Interviewer: The target is a flavodoxin domain-containing protein from unclassified Euryarchaeota.

Target sequence: MKTLIVYDSKHGSTEKICNWIKEGIGDADICNVNNVSSLNYDLILVGSPIYFGKPLKSVISFLDDKRDELKNKRIIPFVVCIRNGKKYLSKLKKFIPNAEDGKIFRGRFLFHKLNKEECINFGRMMK

Starting nanobody, numbered sequentially along the chain: QVQLVESGGGPVEAGGSLRLSCAASGRTDDILAMAWFRQAPGKEREFLSVLDWITGSTSIADSVKGRFTMSRDPAKITVYLQMNGLKPEDTAVYYCAASDAFFRRGGGTERMYGDWGQGTQVTVSS

Modelled complex:
């Protein structure tokens, strides 16, 4: 299975999460939304942090711009947020009409750390 | 953290019915999936059913299809497992599980679920 992880990040947490997901998958490409050259993959993970109650505009624009190329692909959206993950994942899914799958990762807040093992385990489930 | 409490288990005669409940509390805003598993004595834990919490849609394992049905009450953040036509081989501890992930094809994997209930015993007599 050929996997692409597409994301954008403001402060590095989503990027770390993507790298740990790749560690669990083993053989996946990671690409910032602004650097995607090919969508010829069996599985595409699309990730965004949440700022001001929204996924990043760059991720939304990528999904909207690539809508025709993505419509027959298996896409798993994920969000990185402190709370209300179900709500924000639903917002992201509106730009992926056939996306049935999803994942919520808890972002960093106060003394709460990113969960590396959770990310690796999620990647292992994608094999 | 999500806390899960199962109820509704007990003894039942073969051919009978039971409805199990699982109430979720805690960080329920991040629940994308809830599932039922069971474990019979001396066996590995077996997947039964999963519910997509955003849509309410469900999948059920082939082994119990037609006899078991999963449903929810979103106001109570509770899922149910309706079990009909019970057989002695359905005797097991039944577990509720929750996840902040949902995969239409991956719901049967124990590793998907980070939160588990204590289990409720179902005993089906001949």
């Amino acid at each position: 299975m050929k996997t692409l992880i597409v994301y954008d990040s403001k402060h590095g947490s989503t990027e770390k999460i993507c790298n740990w997901i790749k560690e669990g998958i083993g053989d996946a490409d990671i690409c910032n939304v602004n650097n995607v050259s090919s969508l010829n993959y069996d599985l595409i993970l699309v990730g965004s942090p949440i700022y001001f109650g929204k996924p990043l505009k760059s991720v939304i624009s990528f999904l909207d711009d690539k809508r025709d190329e993505l419509k027959n692909k298996r896409i798993i959206p994920f969000v990185v947020c402190i709370r209300n993950g179900k709500k924000y994942l639903s917002k992201l899914k509106k730009f992926i009409p056939n996306a049935e799958d999803g994942k919520i990762f808890r972002g960093r807040f106060l003394f709460h750390k990113l969960n590396k093992e959770e990310c690796i385990n999620f990647g292992r489930m994608m094999k | 953290q999500v806390q899960l409490v199962e109820s509704g288990g007990g003894p039942v005669e073969a051919g009978g019915s039971l409805r199990l409940s699982c109430a979720a509390s805690g960080r329920t805003d991040d629940i994308l999936a809830m599932a039922w598993f069971r474990q019979a004595p001396g066996k590995e834990r077996e997947f039964l059913s999963v519910l997509d919490w955003i849509t309410g849609s469900t999948s059920i394992a082939d082994s119990v299809k037609g006899r078991f049905t999963m449903s929810r009450d979103p106001a109570k953040i509770t899922v149910y497992l309706q079990m009909n036509g019970l057989k002695p081989e359905d005797t097991a501890v039944y577990y509720c599980a929750a996840s902040d992930a949902f995969f239409r094809r991956g719901g049967g994997t124990e590793r998907m679920y980070g939160d588990w209930g204590q289990g409720t015993q179902v005993t089906v007599s001949s």

All structures and binding outcomes here are computed predictions, not measurements.

Round one is D29N+D30N+L32D+F103L. In the binder's CDR1, Asp29 touches target Asn84 and Lys86, Asp30 touches Ile104, and Leu32 nestles between Leu89 and the Gly102–Ile104 strand. CDR3's Phe103 covers target Ile76, Phe122, Met125 and Met126. Does the grip weaken or strengthen?

Designer: It is predicted to weaken greatly, and no reliable pose emerges. Burying a charge in Leu32's greasy site is a plausible cause, though four simultaneous mutations obscure the blame.

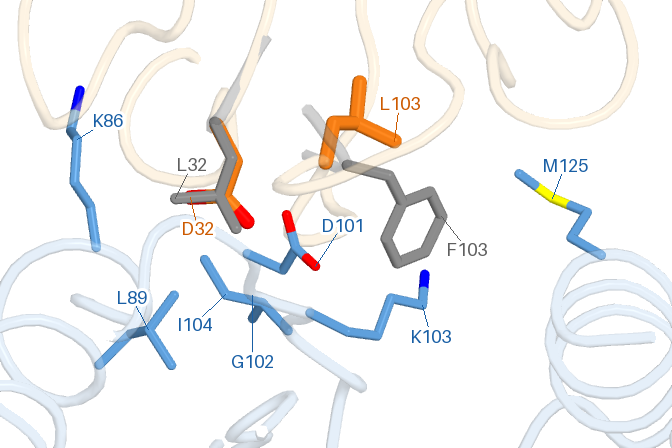
L32D+F103L laid onto the earlier pose near target Leu89, Ile104 and Met125, with old side chains gray, new ones orange and target residues blue. Throughout, dashed lines are the polar contacts of just the one model drawn; the text goes by what most predictions agree on, which may be fewer bonds.

Interviewer: Next is I54L+G106Y. CDR2's Ile54 grazes the target helix around Lys86, and CDR3's Gly106 makes no lasting contact. Does the target get a stronger partner?

Designer: Yes, a stronger one in the prediction, and it becomes the incumbent. Leu54 rests on target Lys86, while Tyr106 lies against Met125 and Met126 and hydrogen-bonds to Met125's backbone. The added aromatic surface probably helps, but neither mutation is isolated.

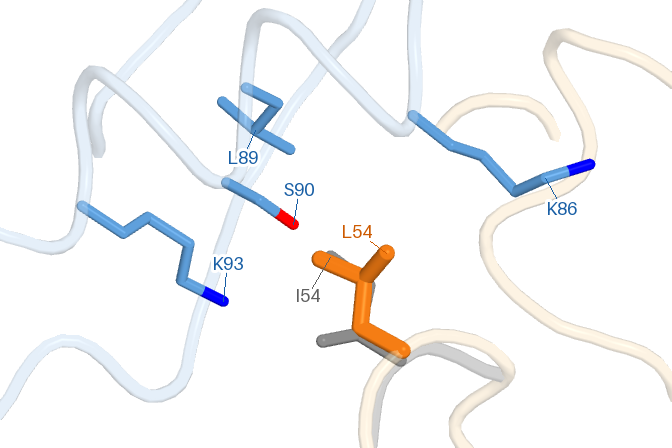
I54L beside target Lys86, Leu89, Ser90 and Lys93.

Interviewer: Take R27S+W53Y+D100H+F102R. Binder Arg27 hydrogen-bonds to the backbone of target Ile82, and Trp53 leans on Lys86. Binder Asp100 salt-bridges to Lys103, and both it and Phe102 pair backbones with that target strand. Is this neutral?

Designer: No, it is predicted to be severely detrimental, with no dependable placement. Removing an acid and adding a base near target Lys103 may disrupt the strand pairing.

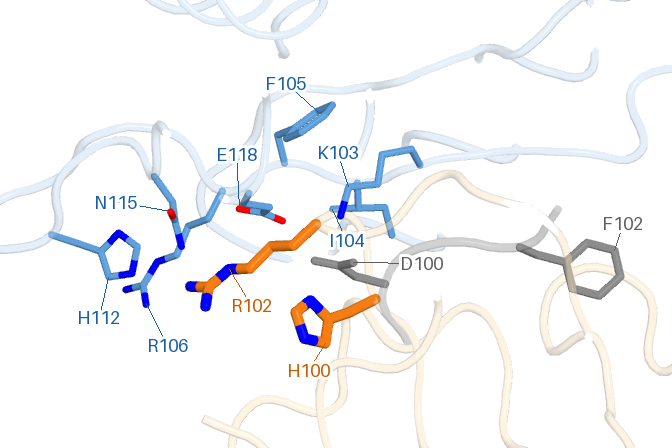
F102R and D100H laid onto the earlier pose near target Lys103, Ile104 and Glu118.

Interviewer: What about D30F alone? Binder Asp30 touches target Ile104 and hydrogen-bonds to Gly85's backbone. Does that compromise binding?

Designer: No, it is a predicted improvement and the new incumbent. Phe30 contacts target Cys81, Ile82, Arg83, Gly85, Ile104 and Arg106, and binder Asp29 gains a backbone bond with Gly85. The ring seems to fill a largely nonpolar hollow that aspartate leaves unused.

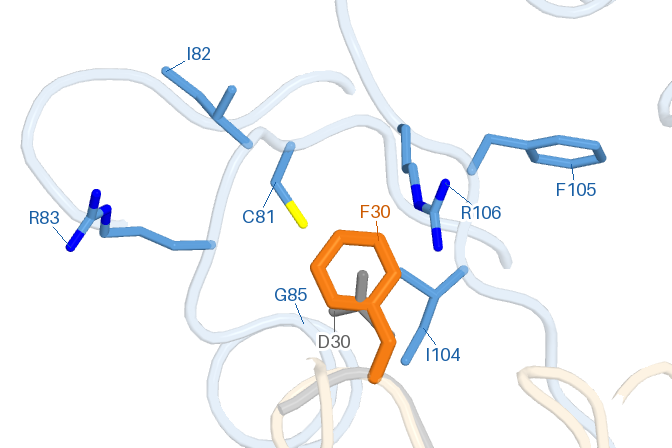
D30F among target Cys81, Ile82, Ile104 and Arg106.

Interviewer: Round five is T28Y+F30E+L54D+D100I. Binder Thr28's backbone bonds to target Lys86, Phe30 fills that hollow, Leu54 touches Lys86 and Leu89, and Asp100 pairs with Lys103. Weaker or stronger?

Designer: Far weaker by prediction, without a credible pose. Two hydrophobic contacts turn acidic and the salt-bridging acid disappears, any of which could contribute.

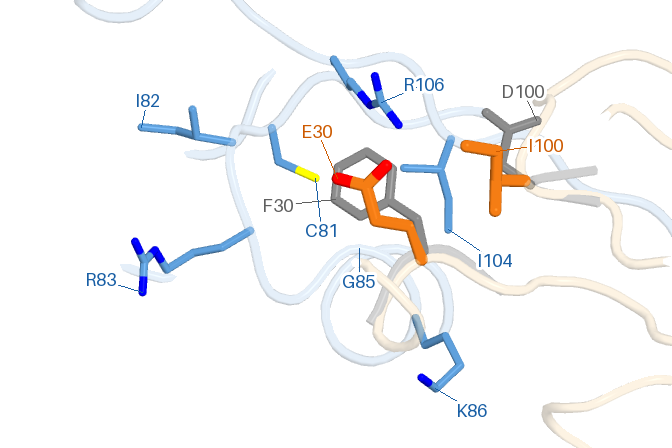
F30E and D100I laid onto the earlier pose near target Cys81, Ile82 and Ile104.

Interviewer: Now A101W, where the binder's small CDR3 alanine touches only target Lys103. Is this a stronger partner than the incumbent?

Designer: No, a much weaker one in the model. Trp101 reaches target Phe122 and Met125, while binder Met112 loses Met125. Binder Phe103 already occupies that patch, so the two rings may crowd each other.

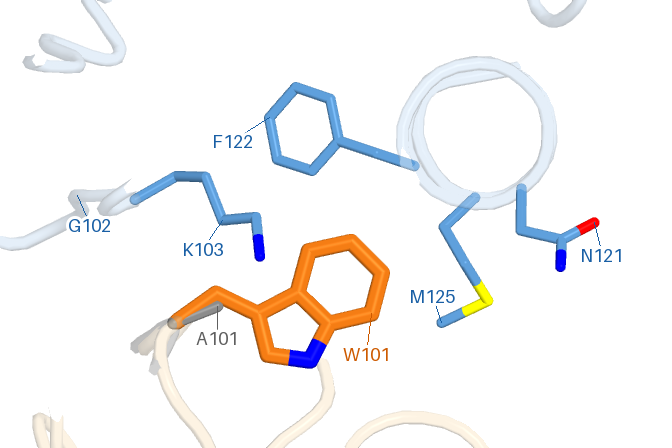
A101W near target Lys103, Phe122 and Met125.

Interviewer: Then comes D29E+I31L+D100L+F102L. Binder Asp29 bonds to the target's Asn84–Lys86 backbone, Ile31 brushes Lys86, and Asp100 and Phe102 hold the strand around Lys103. Is that neutral?

Designer: No, the predicted harm is large, and the binder finds no convincing position. Every variant replacing binder Asp100 has fared this way, which suggests its salt bridge matters, although it never changes alone.

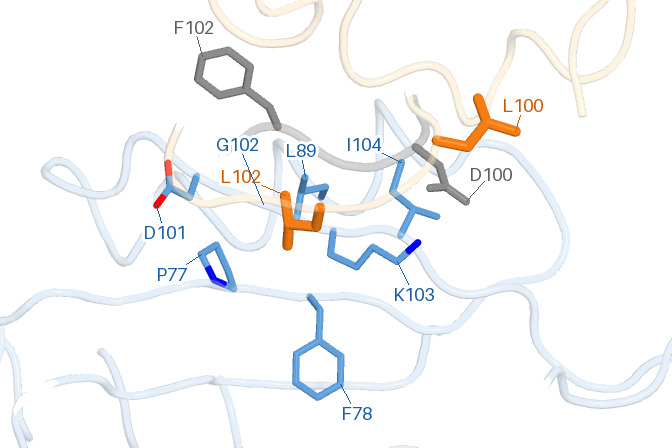
F102L and D100L laid onto the earlier pose near target Gly102, Lys103 and Ile104.

Interviewer: Round eight is A101W+F103S+T109N+G114K, all in CDR3. Ala101 touches target Lys103, Phe103 covers the Phe122 and methionine patch, and Thr109 and Gly114 have no steady partners. Is binding compromised?

Designer: No, predicted binding improves, and all four carry forward. Trp101 spans target Lys103, Phe122, Met125 and Met126. Ser103 hydrogen-bonds to target Asp101, Asn109 touches Met125, and Lys114 salt-bridges to Glu118. Since tryptophan alone hurts, shrinking binder position 103 plausibly makes room for it, though the other two mutations may contribute.

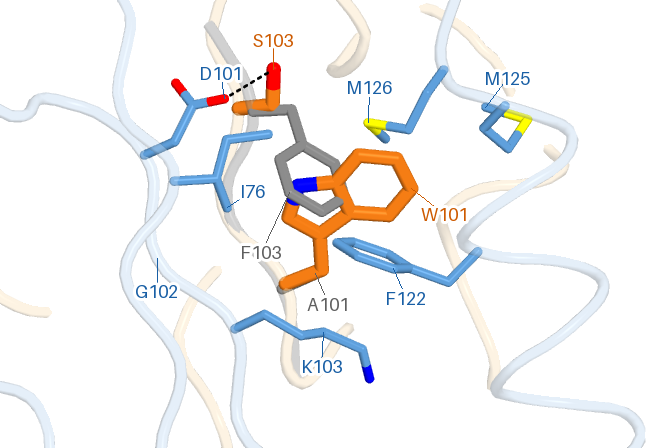
F103S and A101W near target Asp101, Phe122, Met125 and Met126.

Interviewer: Consider R27E+D29Y+F102L+S103V. Binder Arg27 bonds to target Ile82 but sits near the like-charged Arg106. Asp29 holds the Asn84 loop, Phe102 touches Glu100, and Ser103 bonds to Asp101. What happens to the grip?

Designer: The modelled grip weakens sharply. Glu27 gains a salt bridge with target Arg106, but the Ile82 bond goes, as do position 29's hydrogen bonds and Ser103's. Better charge matching apparently cannot repay those losses.

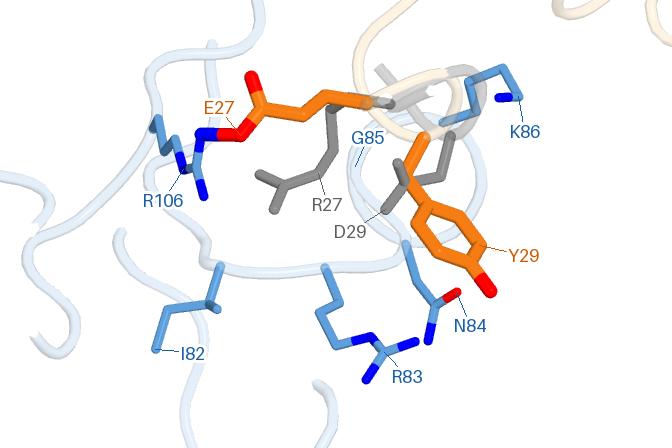
D29Y and R27E near target Ile82, Asn84 and Arg106.

Interviewer: Next, R27G+I31L+S103R+R105K. Binder Arg27 holds target Ile82, Ile31 skims Lys86, Ser103 bonds to Asp101, and Arg105 lies against Arg74. Does this make a stronger partner?

Designer: No, a far weaker one is predicted. Gly27 loses steady contact. Arg103 salt-bridges to target Asp101 but, like Lys105, sits near Arg74. The lost CDR1 anchor and clustered positive charge are both suspects.

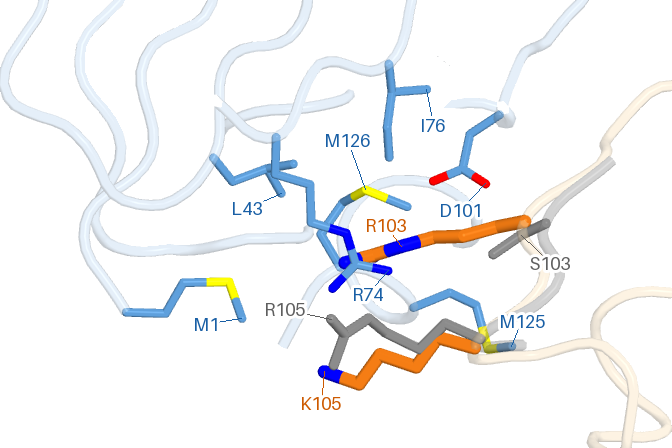
S103R and R105K near target Arg74, Ile76 and Asp101.

Interviewer: F30D+L54I restores two starting residues. Binder Phe30 fills the hollow by target Cys81, and Leu54 rests on Lys86. Is reverting neutral?

Designer: No, it is detrimental in the prediction. Asp30 retains only target Gly85 and Ile104, Ile54 shifts to Leu89, and binder Asp29 loses its Gly85 bond. This mirrors round four, so losing the ring probably explains much of it.

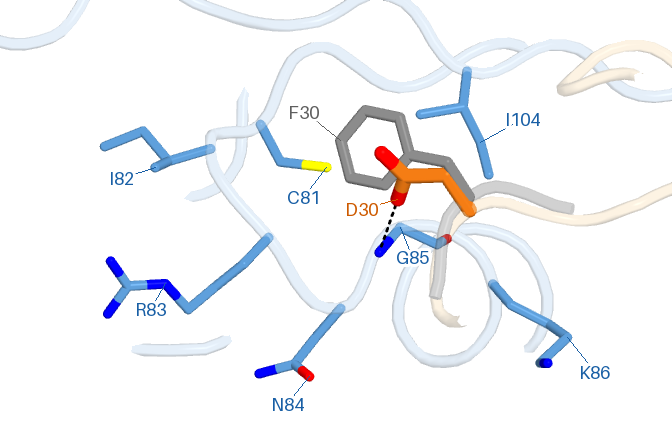
F30D near target Cys81, Gly85 and Ile104.

Interviewer: How about L54F+R104D? Binder Leu54 touches target Lys86, and Arg104 salt-bridges to Glu100. Does this compromise binding?

Designer: Yes, predicted binding falls. Phe54 spreads over target Leu89, Ser90 and Lys93, but Asp104 puts an acid beside Glu100. Exchanging attraction for repulsion may outweigh the extra packing.

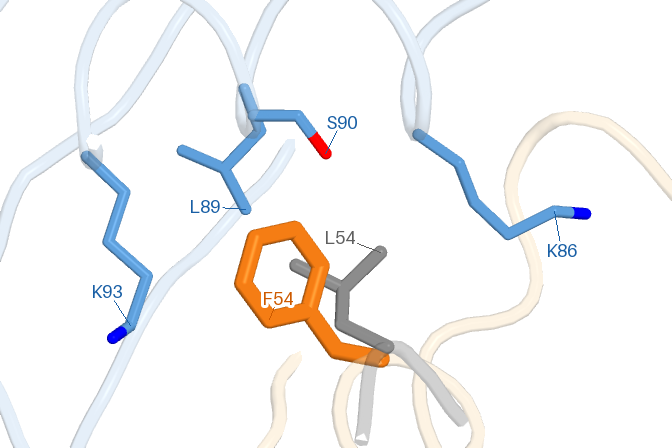
L54F beside target Lys86, Leu89, Ser90 and Lys93.

Interviewer: Round thirteen is R27N+S103R, replacing the binder residues that hydrogen-bond to target Ile82 and Asp101. Does the hold loosen or tighten?

Designer: It is expected to loosen considerably. Asn27 only grazes target Arg106, and CDR1 loses contacts with Gly85 and Lys86. Arg103 again pairs with target Asp101 close to Arg74. As in round ten, either position could be responsible.

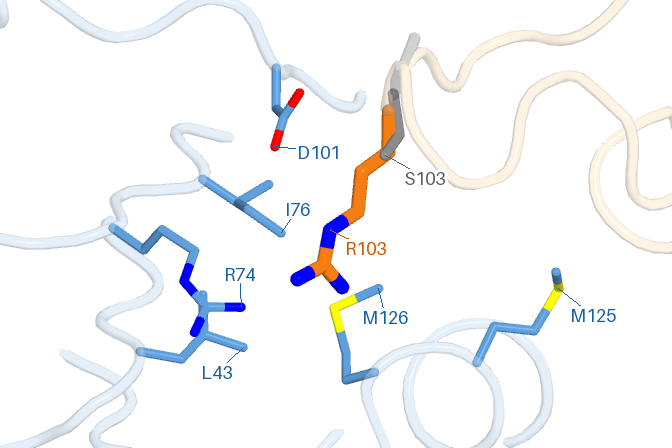
S103R near target Arg74, Ile76 and Asp101.

Interviewer: Now D29W+S103A. Binder Asp29 bonds along the target's Asn84–Lys86 backbone, and Ser103 to Asp101. Is this a stronger partner?

Designer: No, a much weaker one computationally. Trp29 lies on target Arg83 and Asn84 but keeps only the Lys86 bond, and Ala103 merely touches Asp101. Binder Phe30 also loses Cys81, Arg83 and Gly85, suggesting that a bulky neighbour unseats it.

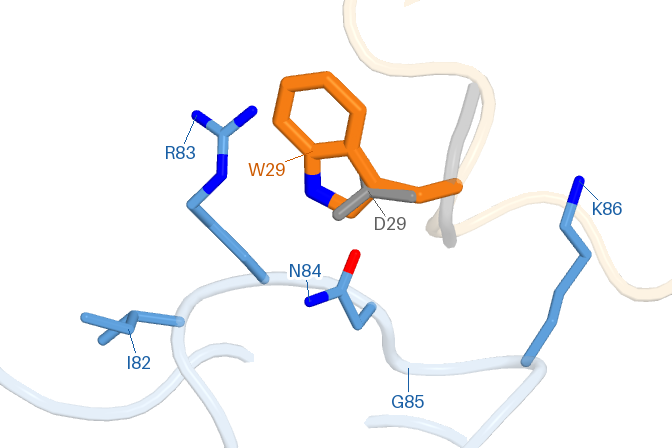
D29W near target Arg83, Asn84, Gly85 and Lys86.

Interviewer: L32F enlarges the binder leucine lying between target Lys86, Leu89 and the Gly102–Ile104 strand. Is that neutral?

Designer: No, the predicted penalty is large. Phe32 keeps most partners but loses target Lys103. Binder Asp29 gives up its backbone pairing with Gly85 and Lys86, although other bonds to Lys86 form. The site seems sized for leucine, with a ring displacing CDR1.

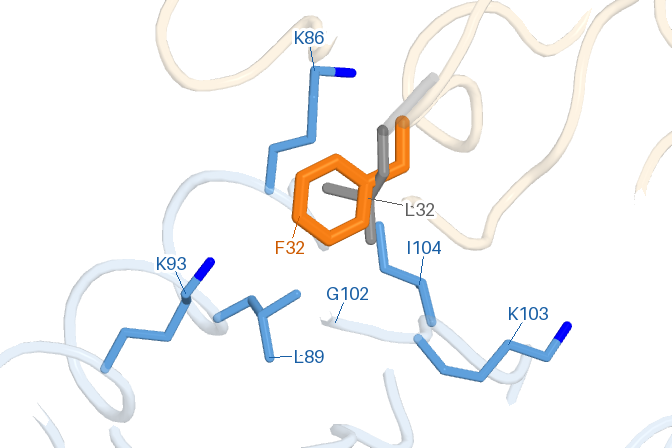
L32F among target Lys86, Leu89, Gly102 and Ile104.

Interviewer: In D52T, the binder's CDR2 aspartate only brushes target Glu100. Does replacing it compromise binding?

Designer: No, it roughly matches the incumbent in the prediction, and the incumbent stays. Thr52 has no persistent contact. A few contacts shift elsewhere, but this position seems too peripheral to matter much.

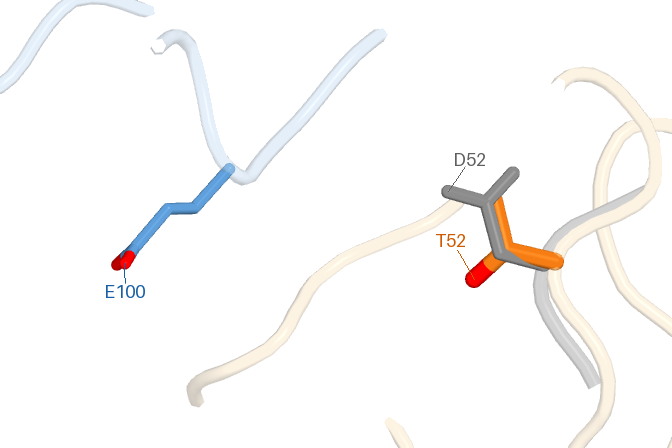
D52T near target Glu100.

Interviewer: Then L54E+N109L, where binder Leu54 touches target Lys86 and Asn109 touches Met125. Weaker or stronger?

Designer: Weaker, the model predicts. Glu54 salt-bridges to target Lys93 but leaves Lys86, while Leu109 still touches Met125. An exposed salt bridge may be worth less than leucine's packing, though the contacts don't settle which mutation is costly.

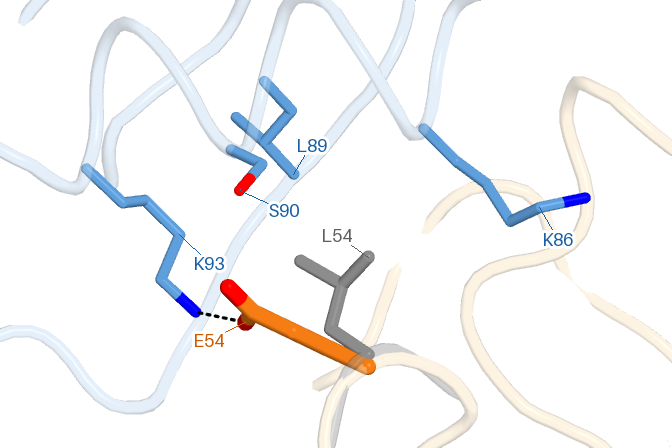
L54E beside target Lys86, Leu89, Ser90 and Lys93.

Interviewer: Which design is best overall?

Designer: The round eight incumbent, carrying D30F+I54L+A101W+F103S+G106Y+T109N+G114K. It is predicted to bind far better than the start, with a confidently modelled interface.

Its sequence is: QVQLVESGGGPVEAGGSLRLSCAASGRTDFILAMAWFRQAPGKEREFLSVLDWLTGSTSIADSVKGRFTMSRDPAKITVYLQMNGLKPEDTAVYYCAASDWFSRRYGGNERMYKDWGQGTQVTVSS

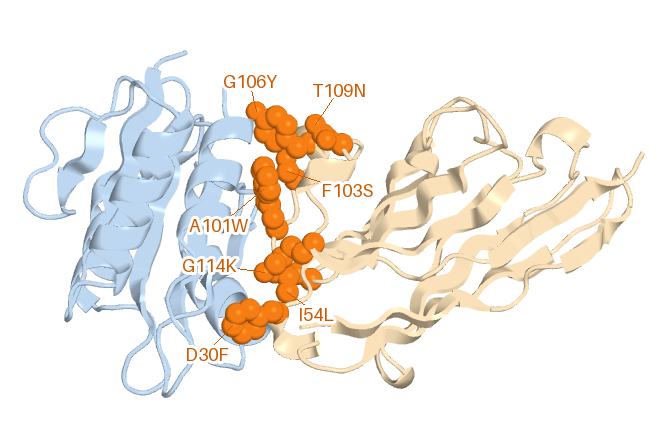
The whole final complex, with the target pale blue, the binder pale orange and side chains differing from the start as orange spheres.

Interviewer: What does this target want from a binder?

Designer: In CDR1, the predictions favor an aromatic at 30 for the hollow by target Cys81 and Ile104, and leucine at 32, where phenylalanine is costly. Both have single-mutation support. Binder Arg27 and Asp29 appear to anchor the loop to the target's backbone, while CDR2's Leu54 adds packing on Lys86.

In CDR3, they favor keeping Asp100 and Phe102 along the target strand, and combining Trp101 with a small, polar Ser103, with Trp101 and Tyr106 covering the target's terminal methionines. Binder Asp100, Arg104 and Lys114 complement target Lys103, Glu100 and Glu118, respectively. These preferences rest mostly on grouped mutations.

The predictions discourage large rings at both binder 101 and 103, bulk at 29, acids at 30, 32, 54 or 104, and trading backbone hydrogen bonds for a new salt bridge.